# Remodelling an antibody interface against an endonuclease

The target is an endonuclease: MIHPKLEIVPTDSCIEWTGAHHKNGYGVISLNRKVAHELGVSRVQFVHRASYMQHKGPIPSGLVVRHTCDNKRCYNPEHLLLGTQKDNADDAVERGLSKRN

The starting antibody Fv: VH: QVQLVESGGGVVQPGRSLRLSCAASGFTFRRYSMHWVRQAPGKGLEWVAVIYDRSGITYYADSVKGRFTISRDNSKNTLYLQMNSLRAEDTAVYYCARQGIGISGGPLGMNIWGQGTMVTVSS VL: DIQMTQSPSTLSASVGDRVTITCRASQSVYIWFAWYQQKPGKAPKLLIYKASNLQSGVPLRFSGSGSGTEFTLTISSLQPDDFATYYCQQYQNGYTFGQGTKVEIK

The two are predicted to dock like this:
């Protein structure tokens, strides 16, 4: 267990983080010092990354965790998948382009 | 009845190619990361490759990098391993395996395995 | 790469014995660690995940412990069905198996 607040009941719906959030809109969570040290990560984590680690597994170096629901505060592991920085940028561009026509 | 069934093994000469298949049934295939693991006769288990769930991101063991390609077709519930430039040391039983997921229990190990398919590379 | 070293490589034991197998990782893997059992001619079977969690259907005589770099599989009272080869595996970074420990009849 990475953090008790990341325990969930399975659902297809978004699970919204109600705690602190970064200026960019992503939820943030503080990990226990011992857990963060053992994981080799900083204590402050984006909630979606911490949720992915808790429920789906370690995040390979250089990868990001993407939302399939486009809700930055969602931490439902069913709405989270790995991606590259390029994948994340391409998704945003495609959504922007579809609005023009 | 969760099941994985490998096929495509056989005897080939060094330098040749083979493609292995793994047919999956009884679960939502696209939700799971999938692995190939091999075992040389009389030897231990060696992880070969992973393809992650919906992302399609892949990683390989150093021993096969550049020669093997893992892929999947989610519409056919099938995992593949393309093996090029085969060497004698690639001789093994090849297993496909499903990475388990646990929403409240966290990430599992490889919880479902096929029975394997034999690949023999002989000069 | 994270290397996994099991000891012992082979272990002779009698039914009823307490059996302990250890596995050392070359660097920390936290708790992303599993134990598998394999019998001749069969696929491996997951026993323990997350270092200490028993997979469904695995007898309670099996237990796992450890975190970081040192891990232990214990069989509290060896049964005839337990004569097999056991593999550790880390899944923190890559998916490296140990070399195996064969448990044989004494």
């Amino acid at each position: 267990m990475i953090h008790p607040k990341l325990e969930i009941v399975p659902t297809d719906s978004c699970i919204e983080w109600t705690g602190a959030h970064h200026k960019n809109g992503y939820g943030v969570i503080s990990l226990n010092r011992k857990v963060a040290h053992e994981l080799g990560v900083s204590r402050v984590q984006f909630v979606h990354r911490a949720s992915y680690m808790q429920h789906k597994g370690p995040i390979p170096s250089g990868l990001v965790v993407r939302h399939t629901c486009d809700n930055k505060r969602c931490y439902n592991p069913e709405h989270l998948l790995l991606g590259t920085q390029k994948d994340n940028a391409d998704d945003a561009v495609e959504r922007g382009l579809s609005k023009r026509n | 009845q969760v099941q994985l069934v490998e096929s495509g093994g056989g005897v080939v000469q060094p330098g040749r190619s083979l493609r292995l298949s793994c047919a999956a049934s009884g679960f939502t295939f696209r939700r799971y990361s999938m692995h190939w693991v091999r075992q040389a006769p009389g030897k231990g288990l060696e992880w070969v490759a992973v393809i992650y769930d919906r992302s399609g991101i892949t990683y390989y063991a150093d021993s096969v990098k550049g020669r093997f390609t893992i892929s999947r077709d989610n519409s056919k519930n099938t995992l593949y391993l393309q093996m090029n430039s085969l060497r004698a040391e690639d001789t093994a039983v090849y297993y496909c395996a499903r990475q388990g997921i646990g929403i409240s229990g966290g990430p599992l190990g490889m919880n479902i395995w096929g029975q394997g398919t034999m690949v023999t590379v002989s000069s | 790469d994270i290397q996994m070293t099991q000891s012992p490589s082979t272990l002779s034991a009698s039914v009823g014995d307490r059996v302990t197998i250890t596995c050392r990782a070359s660097q920390s893997v936290y708790i992303w660690f599993a134990w598998y059992q394999q019998k001749p001619g069969k696929a491996p079977k997951l026993l323990i995940y997350k270092a200490s969690n028993l997979q469904s259907g695995v007898p309670l005589r099996f237990s796992g412990s450890g975190s970081g770099t040192e891990f232990t599989l214990t069989i509290s009272s060896l049964q005839p069905d337990d004569f097999a080869t056991y593999y550790c595996q880390q899944y923190q970074n890559g998916y490296t198996f140990g070399q195996g420990t064969k448990v044989e009849i004494k």

Numbering runs sequentially along each chain. Antibody residues are labelled heavy or light; unlabelled residues belong to the target. All structures, and every gain, loss or tie in affinity, come from computation rather than measurement.

At the outset, heavy Arg31 and Asp53 form salt bridges with target Glu78 and Lys56. Heavy CDR-H2 covers the strand carrying Leu81 and Leu82, CDR-H3 lies along His55 to Gly57, and light CDR-L1 rests against Leu39 and Pro58. Each candidate is built from, and compared with, the best design so far, called the parent.

## Heavy Tyr52 to Ala, Gly102 to Phe and Gly106 to Ser

This candidate is predicted to bind more weakly. Heavy Ala52 gives up the tyrosine's packing on Leu82, a plausible cost, while heavy Phe102 and Ser106 only graze the target.

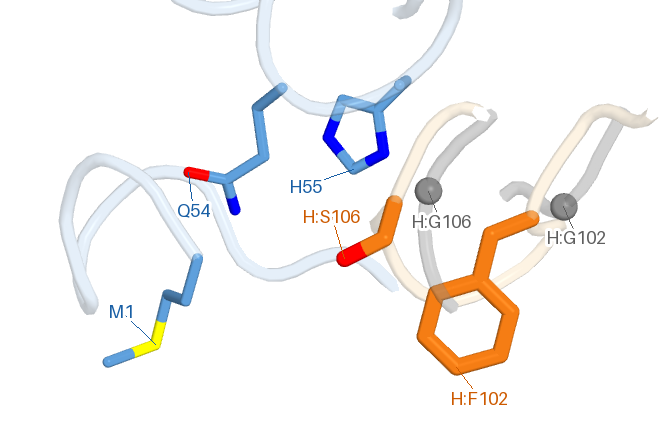
Heavy Gly102 to Phe and Gly106 to Ser near Met1, Gln54 and His55, with old side chains gray, new ones orange and target residues blue. Only one of the repeated predictions is pictured each time, with dashes for its possible hydrogen bonds; the text follows the consensus of the predictions, so the two can differ.

## Light Ile31 to Thr and Asn93 to Glu

Predicted affinity rises, and this candidate becomes the parent. Light Thr31 loses a faint contact with Met1, and light Glu93 just reaches Ser61. Such small changes do not explain the gain.

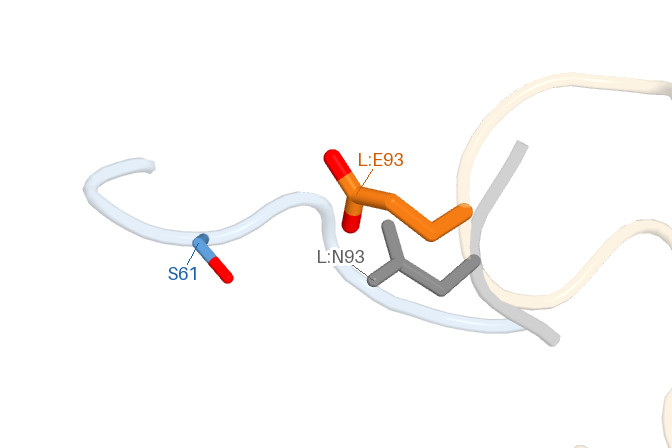
Light Asn93 to Glu beside Ser61.

## Heavy Arg54 to Pro, Ser55 to Arg and Ser104 to Ile

The modelled interaction gets weaker. Heavy Pro54 cannot donate the arginine's hydrogen bond to the Glu78 backbone. It and heavy Arg55 settle against Leu81, the serine's contact with Leu82 disappears, and heavy Ile104 finds no steady partner.

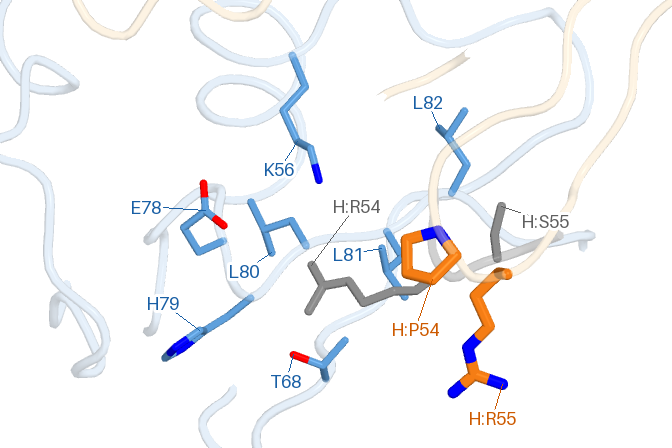
Heavy Arg54 to Pro and Ser55 to Arg near Glu78, Leu81 and Leu82.

## Heavy Arg54 to Met and Ile103 to Leu

Predicted affinity is about unchanged, so the parent stays. Heavy Met54 drops the hydrogen bond to Glu78 but also removes a positive charge near Lys56. Heavy Leu103 keeps Pro10, adds Ile8 and bonds to His55 through its backbone. Gains and losses may cancel.

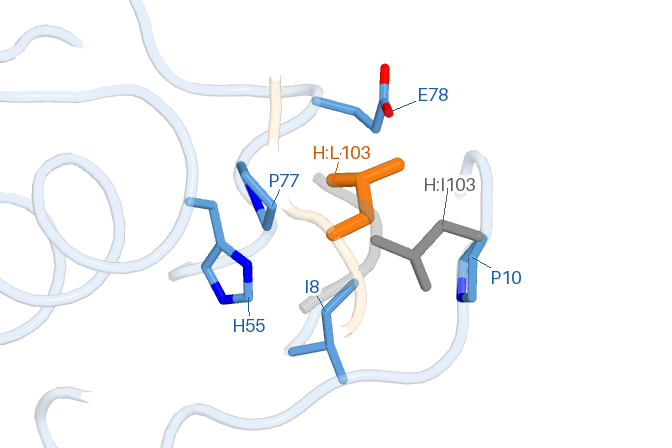
Heavy Ile103 to Leu near Ile8, Pro10 and His55.

## Light Trp32 to His and Gln92 to Phe

These replacements are expected to reduce affinity sharply, and no reliable binding arrangement emerges. In the parent, light Trp32 spans Leu39, Met53, Gly57 and Pro58, whereas light Gln92 only brushes Pro58. A smaller, more polar histidine probably covers this greasy patch poorly.

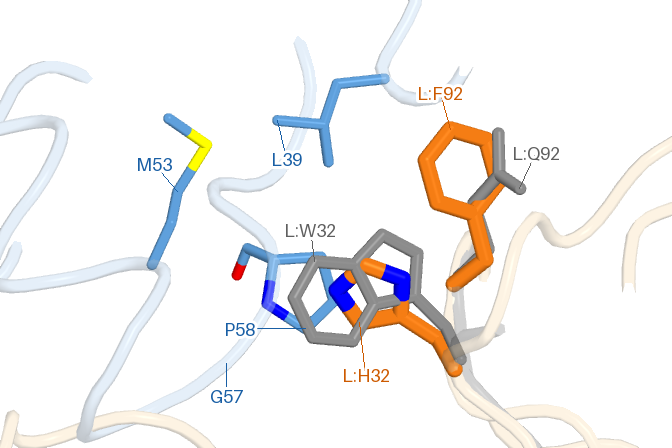
Light Trp32 to His and Gln92 to Phe, overlaid on the parent's pose near Leu39, Met53 and Pro58.

## Heavy Arg31 to Ile, Tyr52 to Ala and Arg54 to Asn

Predicted affinity falls steeply. The salt bridge and hydrogen bond from the arginines to Glu78 both vanish, and heavy Ala52 hardly reaches Leu82. New hydrogen bonds to Lys56 and packing on Glu78 and Leu81 apparently cannot compensate.

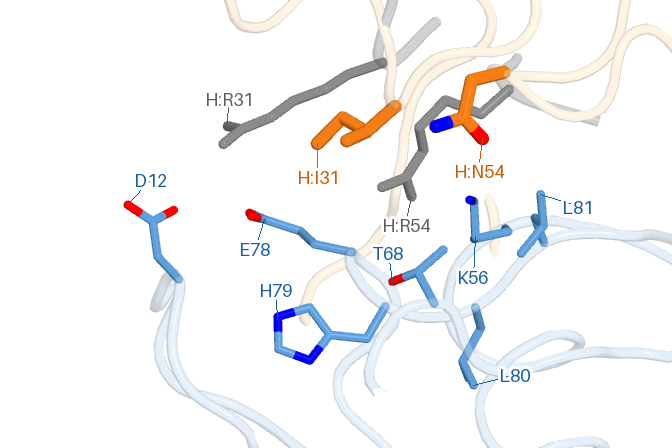
Heavy Arg31 to Ile and Arg54 to Asn around Lys56, Glu78 and Leu81.

## Heavy Tyr59 to Leu and Ile103 to Lys

The modelled interaction holds roughly level, and neither replacement is kept. Heavy Leu59 retains Pro60 but releases Leu63, and heavy Lys103 leaves Pro10. These contacts may be dispensable, or offset by a new hydrogen bond from light Glu93 to the Ser61 backbone.

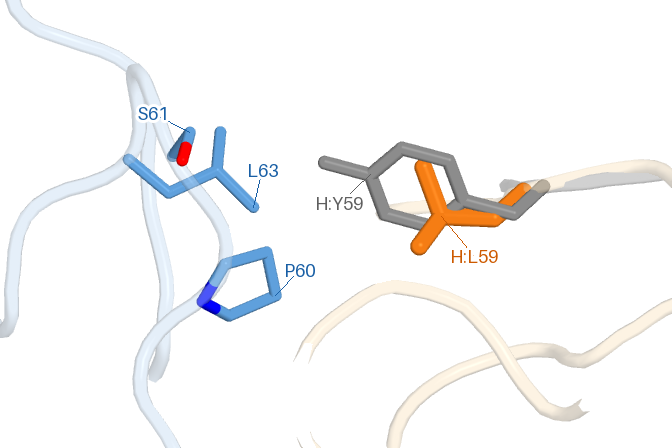
Heavy Tyr59 to Leu beside Pro60 and Leu63.

## Heavy Ser104 to Leu and light Tyr30 to Phe

The candidate is predicted to bind more weakly. Light Phe30 adds Ile2 and Val35 to the tyrosine's contacts with Glu38 and Leu39, while heavy Leu104 trades a glancing touch on His55 for one on Ile8. The contacts leave the decline unexplained.

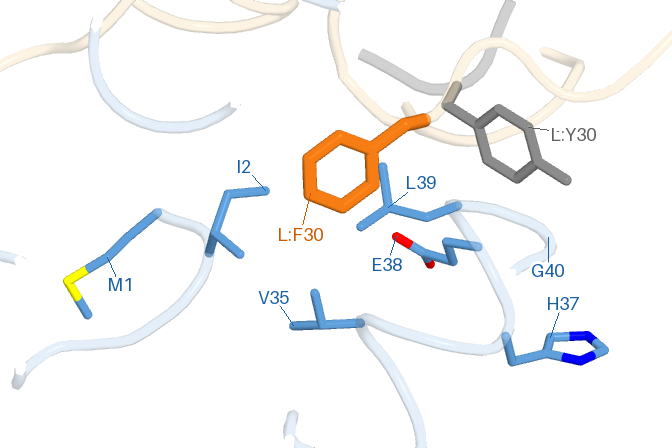
Light Tyr30 to Phe among Ile2, Val35, Glu38 and Leu39.

## Light Tyr30 to Trp and Trp32 to Glu

This pair is expected to reduce affinity. Light Trp30 extends to Gly40, but light Glu32 keeps only Pro58 from the tryptophan's broad footprint. A carboxylate is probably a poor cover for Leu39 and Met53.

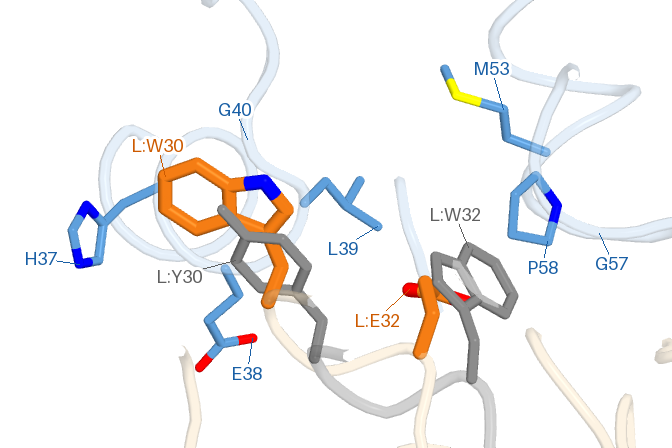
Light Tyr30 to Trp and Trp32 to Glu near Leu39, Gly40, Met53 and Pro58.

## Heavy Tyr52 to Asn and Pro107 to Leu

The modelled interaction gets much weaker, with no dependable placement on the target. The ring that lay on Leu82 is gone, as is the proline against Lys56 and Gly57, which may also shape CDR-H3. Either could be responsible.

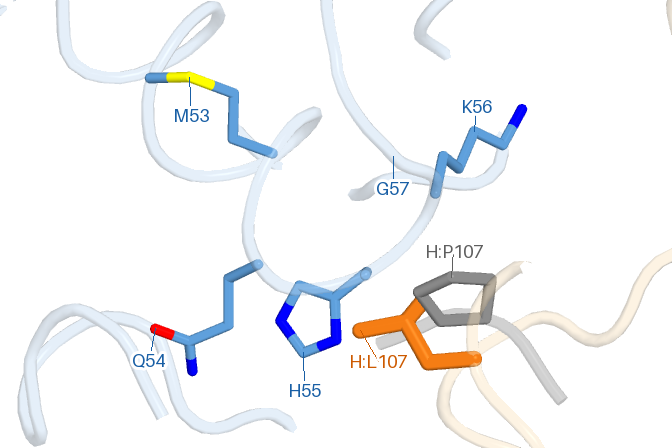
Heavy Pro107 to Leu beside Lys56 and Gly57.

## Heavy Ile101 to Leu and light Glu93 to Asn

Predicted affinity barely moves, and the parent is retained. Heavy Leu101 leans on Lys56 where isoleucine skimmed His55, while light Asn93 loses the slight touch on Ser61.

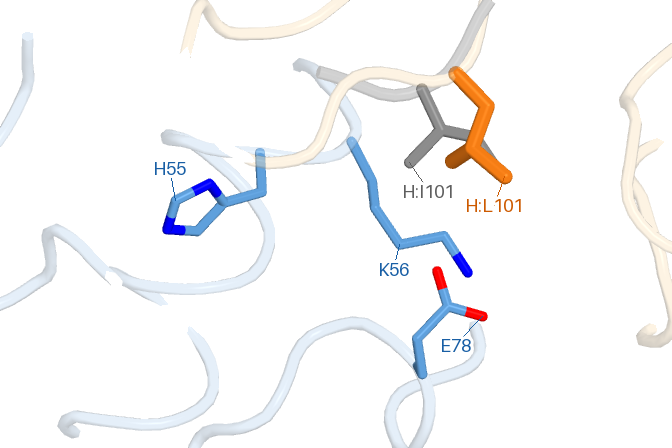
Heavy Ile101 to Leu near His55 and Lys56.

## Heavy Arg31 to Gly and Ile57 to Thr, light Trp32 to Tyr

This candidate is predicted to bind far more weakly and cannot be placed with confidence. It disturbs the Glu78 salt bridge, heavy Ile57's packing on Leu63, Leu82 and Gly83, and the tryptophan's patch together, so no single replacement can be blamed.

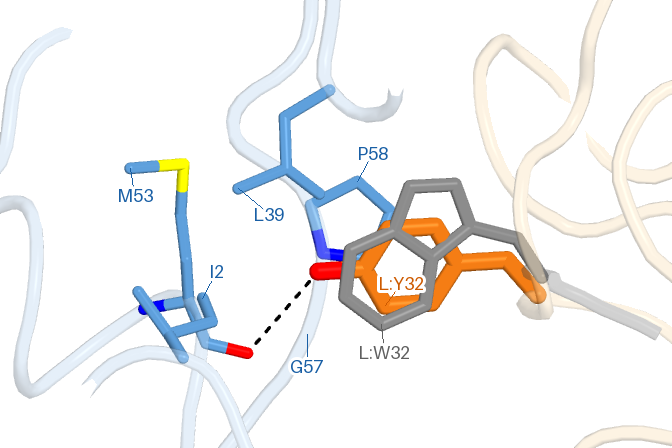
Light Trp32 to Tyr against Leu39, Met53 and Pro58.

## Heavy Tyr52 to Leu and Gly106 to Tyr, light Gln92 to Leu

Predicted affinity drops sharply, and the binding arrangement is uncertain. Leucine may not reproduce the ring's fit on Leu82, and a tyrosine could crowd Gln54 and His55, which heavy Gly106 only skirts.

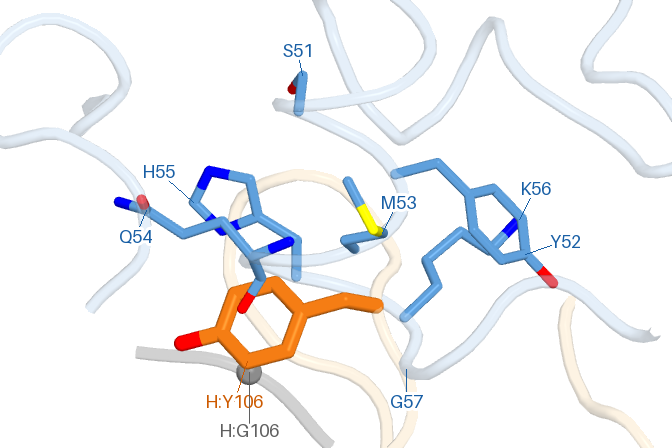
Heavy Gly106 to Tyr, overlaid on the parent's pose near Gln54 and His55.

## Heavy Ile101 to Lys, light Tyr30 to Leu and Thr31 to Ile

Together these are expected to enhance affinity, giving a new parent. Heavy Lys101 forms a salt bridge with Glu78, which plausibly outweighs its closeness to the like-charged Lys56. Light Leu30 trades Glu38 for Gly40 while keeping Leu39, which the restored light Ile31 now contacts too. Both charge pairing and hydrophobic cover may contribute.

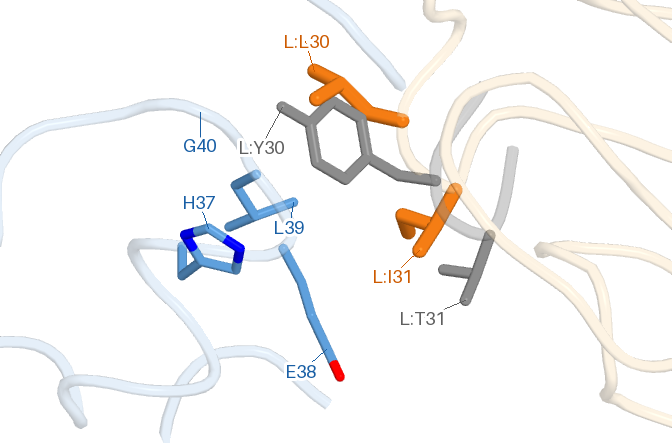
Light Tyr30 to Leu and Thr31 to Ile around Glu38, Leu39 and Gly40.

## Heavy Tyr59 to Leu, Ser104 to Phe and Gly106 to Leu

The modelled interaction becomes far weaker. Heavy Phe104 and Leu106 gain extensive packing around His55, but the antibody shifts. Heavy Arg31 loses its salt bridges to Asp12 and Glu78, and heavy Asp53 its bridge to Lys56. Heavy Leu59 again keeps only Pro60. The added CDR-H3 bulk seems to push the charged pairs apart.

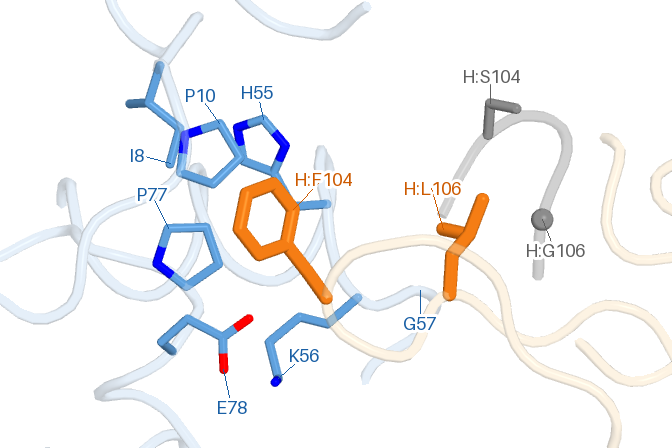
Heavy Ser104 to Phe and Gly106 to Leu near Pro10, His55 and Lys56, with the parent overlaid on the new pose.

## Heavy Arg31 to Leu, light Leu30 to Ile and Glu93 to Pro

Predicted affinity is essentially the same, so nothing carries forward. Heavy Leu31 forfeits the Asp12 and Glu78 salt bridges, light Pro93 exchanges hydrogen bonds with Ser61 for packing on Pro60, and light Ile30 keeps Leu39. Heavy Lys101 may make the arginine less necessary.

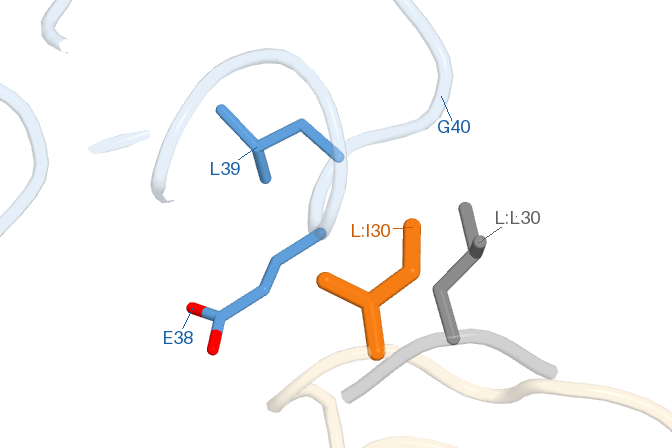
Light Leu30 to Ile beside Glu38, Leu39 and Gly40.

## Heavy Tyr52 to Arg, Asp53 to Tyr and Ser55 to Gly

A large fall in affinity is predicted, with no trustworthy complex. The replacements remove the acid paired with Lys56 and put a charge where a ring met Leu82, both likely costs.

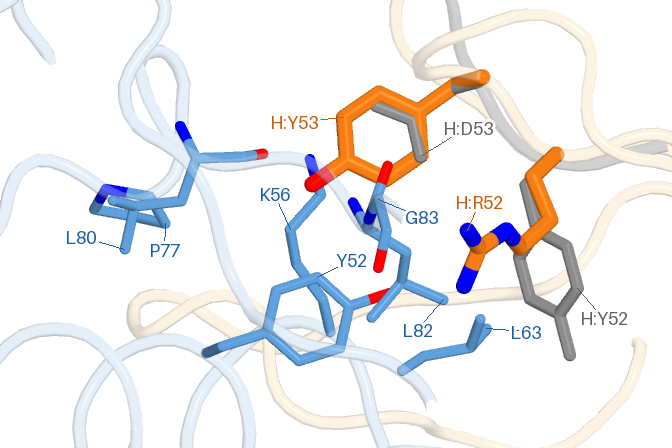
Heavy Tyr52 to Arg and Asp53 to Tyr, overlaid on the parent's pose near Lys56 and Leu82.

## Heavy Tyr59 to Leu and Gly109 to Ile, light Leu30 to Asn

This candidate is predicted to bind more tightly and is kept. Light Asn30 stays against Leu39 and adds a hydrogen bond to its backbone, while heavy Leu59 retains Pro60 but not Leu63. Heavy Ile109 makes no steady contact, yet may reshape its loop: heavy Leu108 now lies on His55 and Lys56 as heavy Pro107 withdraws, and heavy Gln99 bonds to the Lys56 backbone. Credit cannot be divided among the replacements.

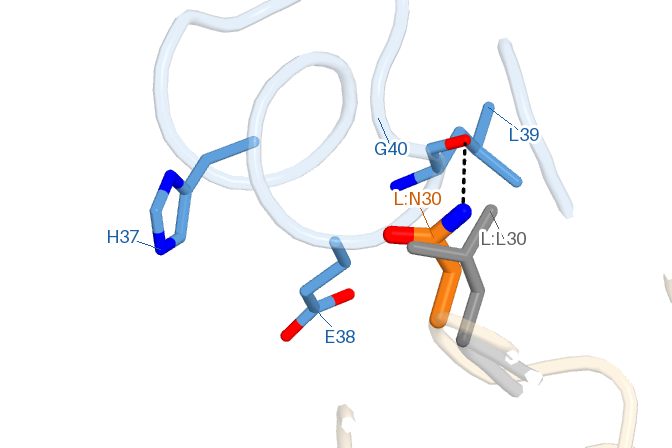
Light Leu30 to Asn beside Glu38, Leu39 and Gly40.

## The resulting design

The best design overall is: VH: QVQLVESGGGVVQPGRSLRLSCAASGFTFRRYSMHWVRQAPGKGLEWVAVIYDRSGITLYADSVKGRFTISRDNSKNTLYLQMNSLRAEDTAVYYCARQGKGISGGPLIMNIWGQGTMVTVSS VL: DIQMTQSPSTLSASVGDRVTITCRASQSVNIWFAWYQQKPGKAPKLLIYKASNLQSGVPLRFSGSGSGTEFTLTISSLQPDDFATYYCQQYQEGYTFGQGTKVEIK

It differs from the start by heavy Tyr59 to Leu, Ile101 to Lys and Gly109 to Ile, and light Tyr30 to Asn and Asn93 to Glu. It is predicted to bind far more tightly, with a confidently modelled interface.

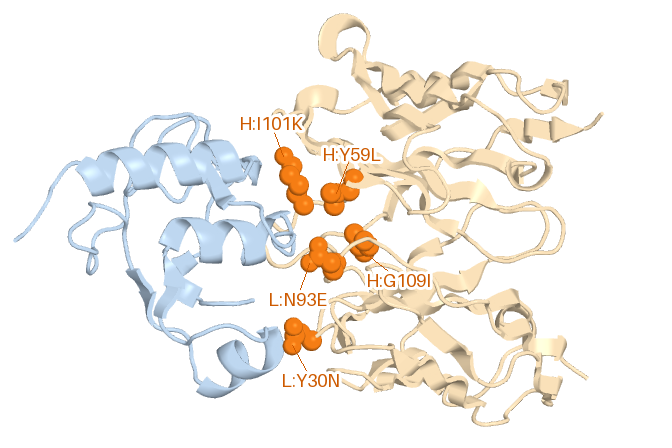
The final complex, with the target pale blue, the antibody pale orange and side chains that differ from the start as orange spheres.

## What the predictions favor

The predictions favor tryptophan at light 32, over Leu39, Met53 and Pro58, and tyrosine at heavy 52, on Leu82 alongside heavy Ile57. Every candidate replacing either aromatic loses predicted affinity, though always with other replacements present.

They also favor complementary charges: heavy Asp53 facing Lys56, and heavy Lys101 and Arg31 facing Glu78, although the arginine appears replaceable once the lysine is there. Around Leu39, compact side chains such as light Asn30 and Ile31 fit the best design, as does light Glu93 hydrogen bonding with Ser61. Heavy 59 and 103 seem more tolerant.

The models argue against enlarging heavy Ser104 or Gly106. Extra packing there can accompany a shifted antibody, broken salt bridges and lower predicted affinity.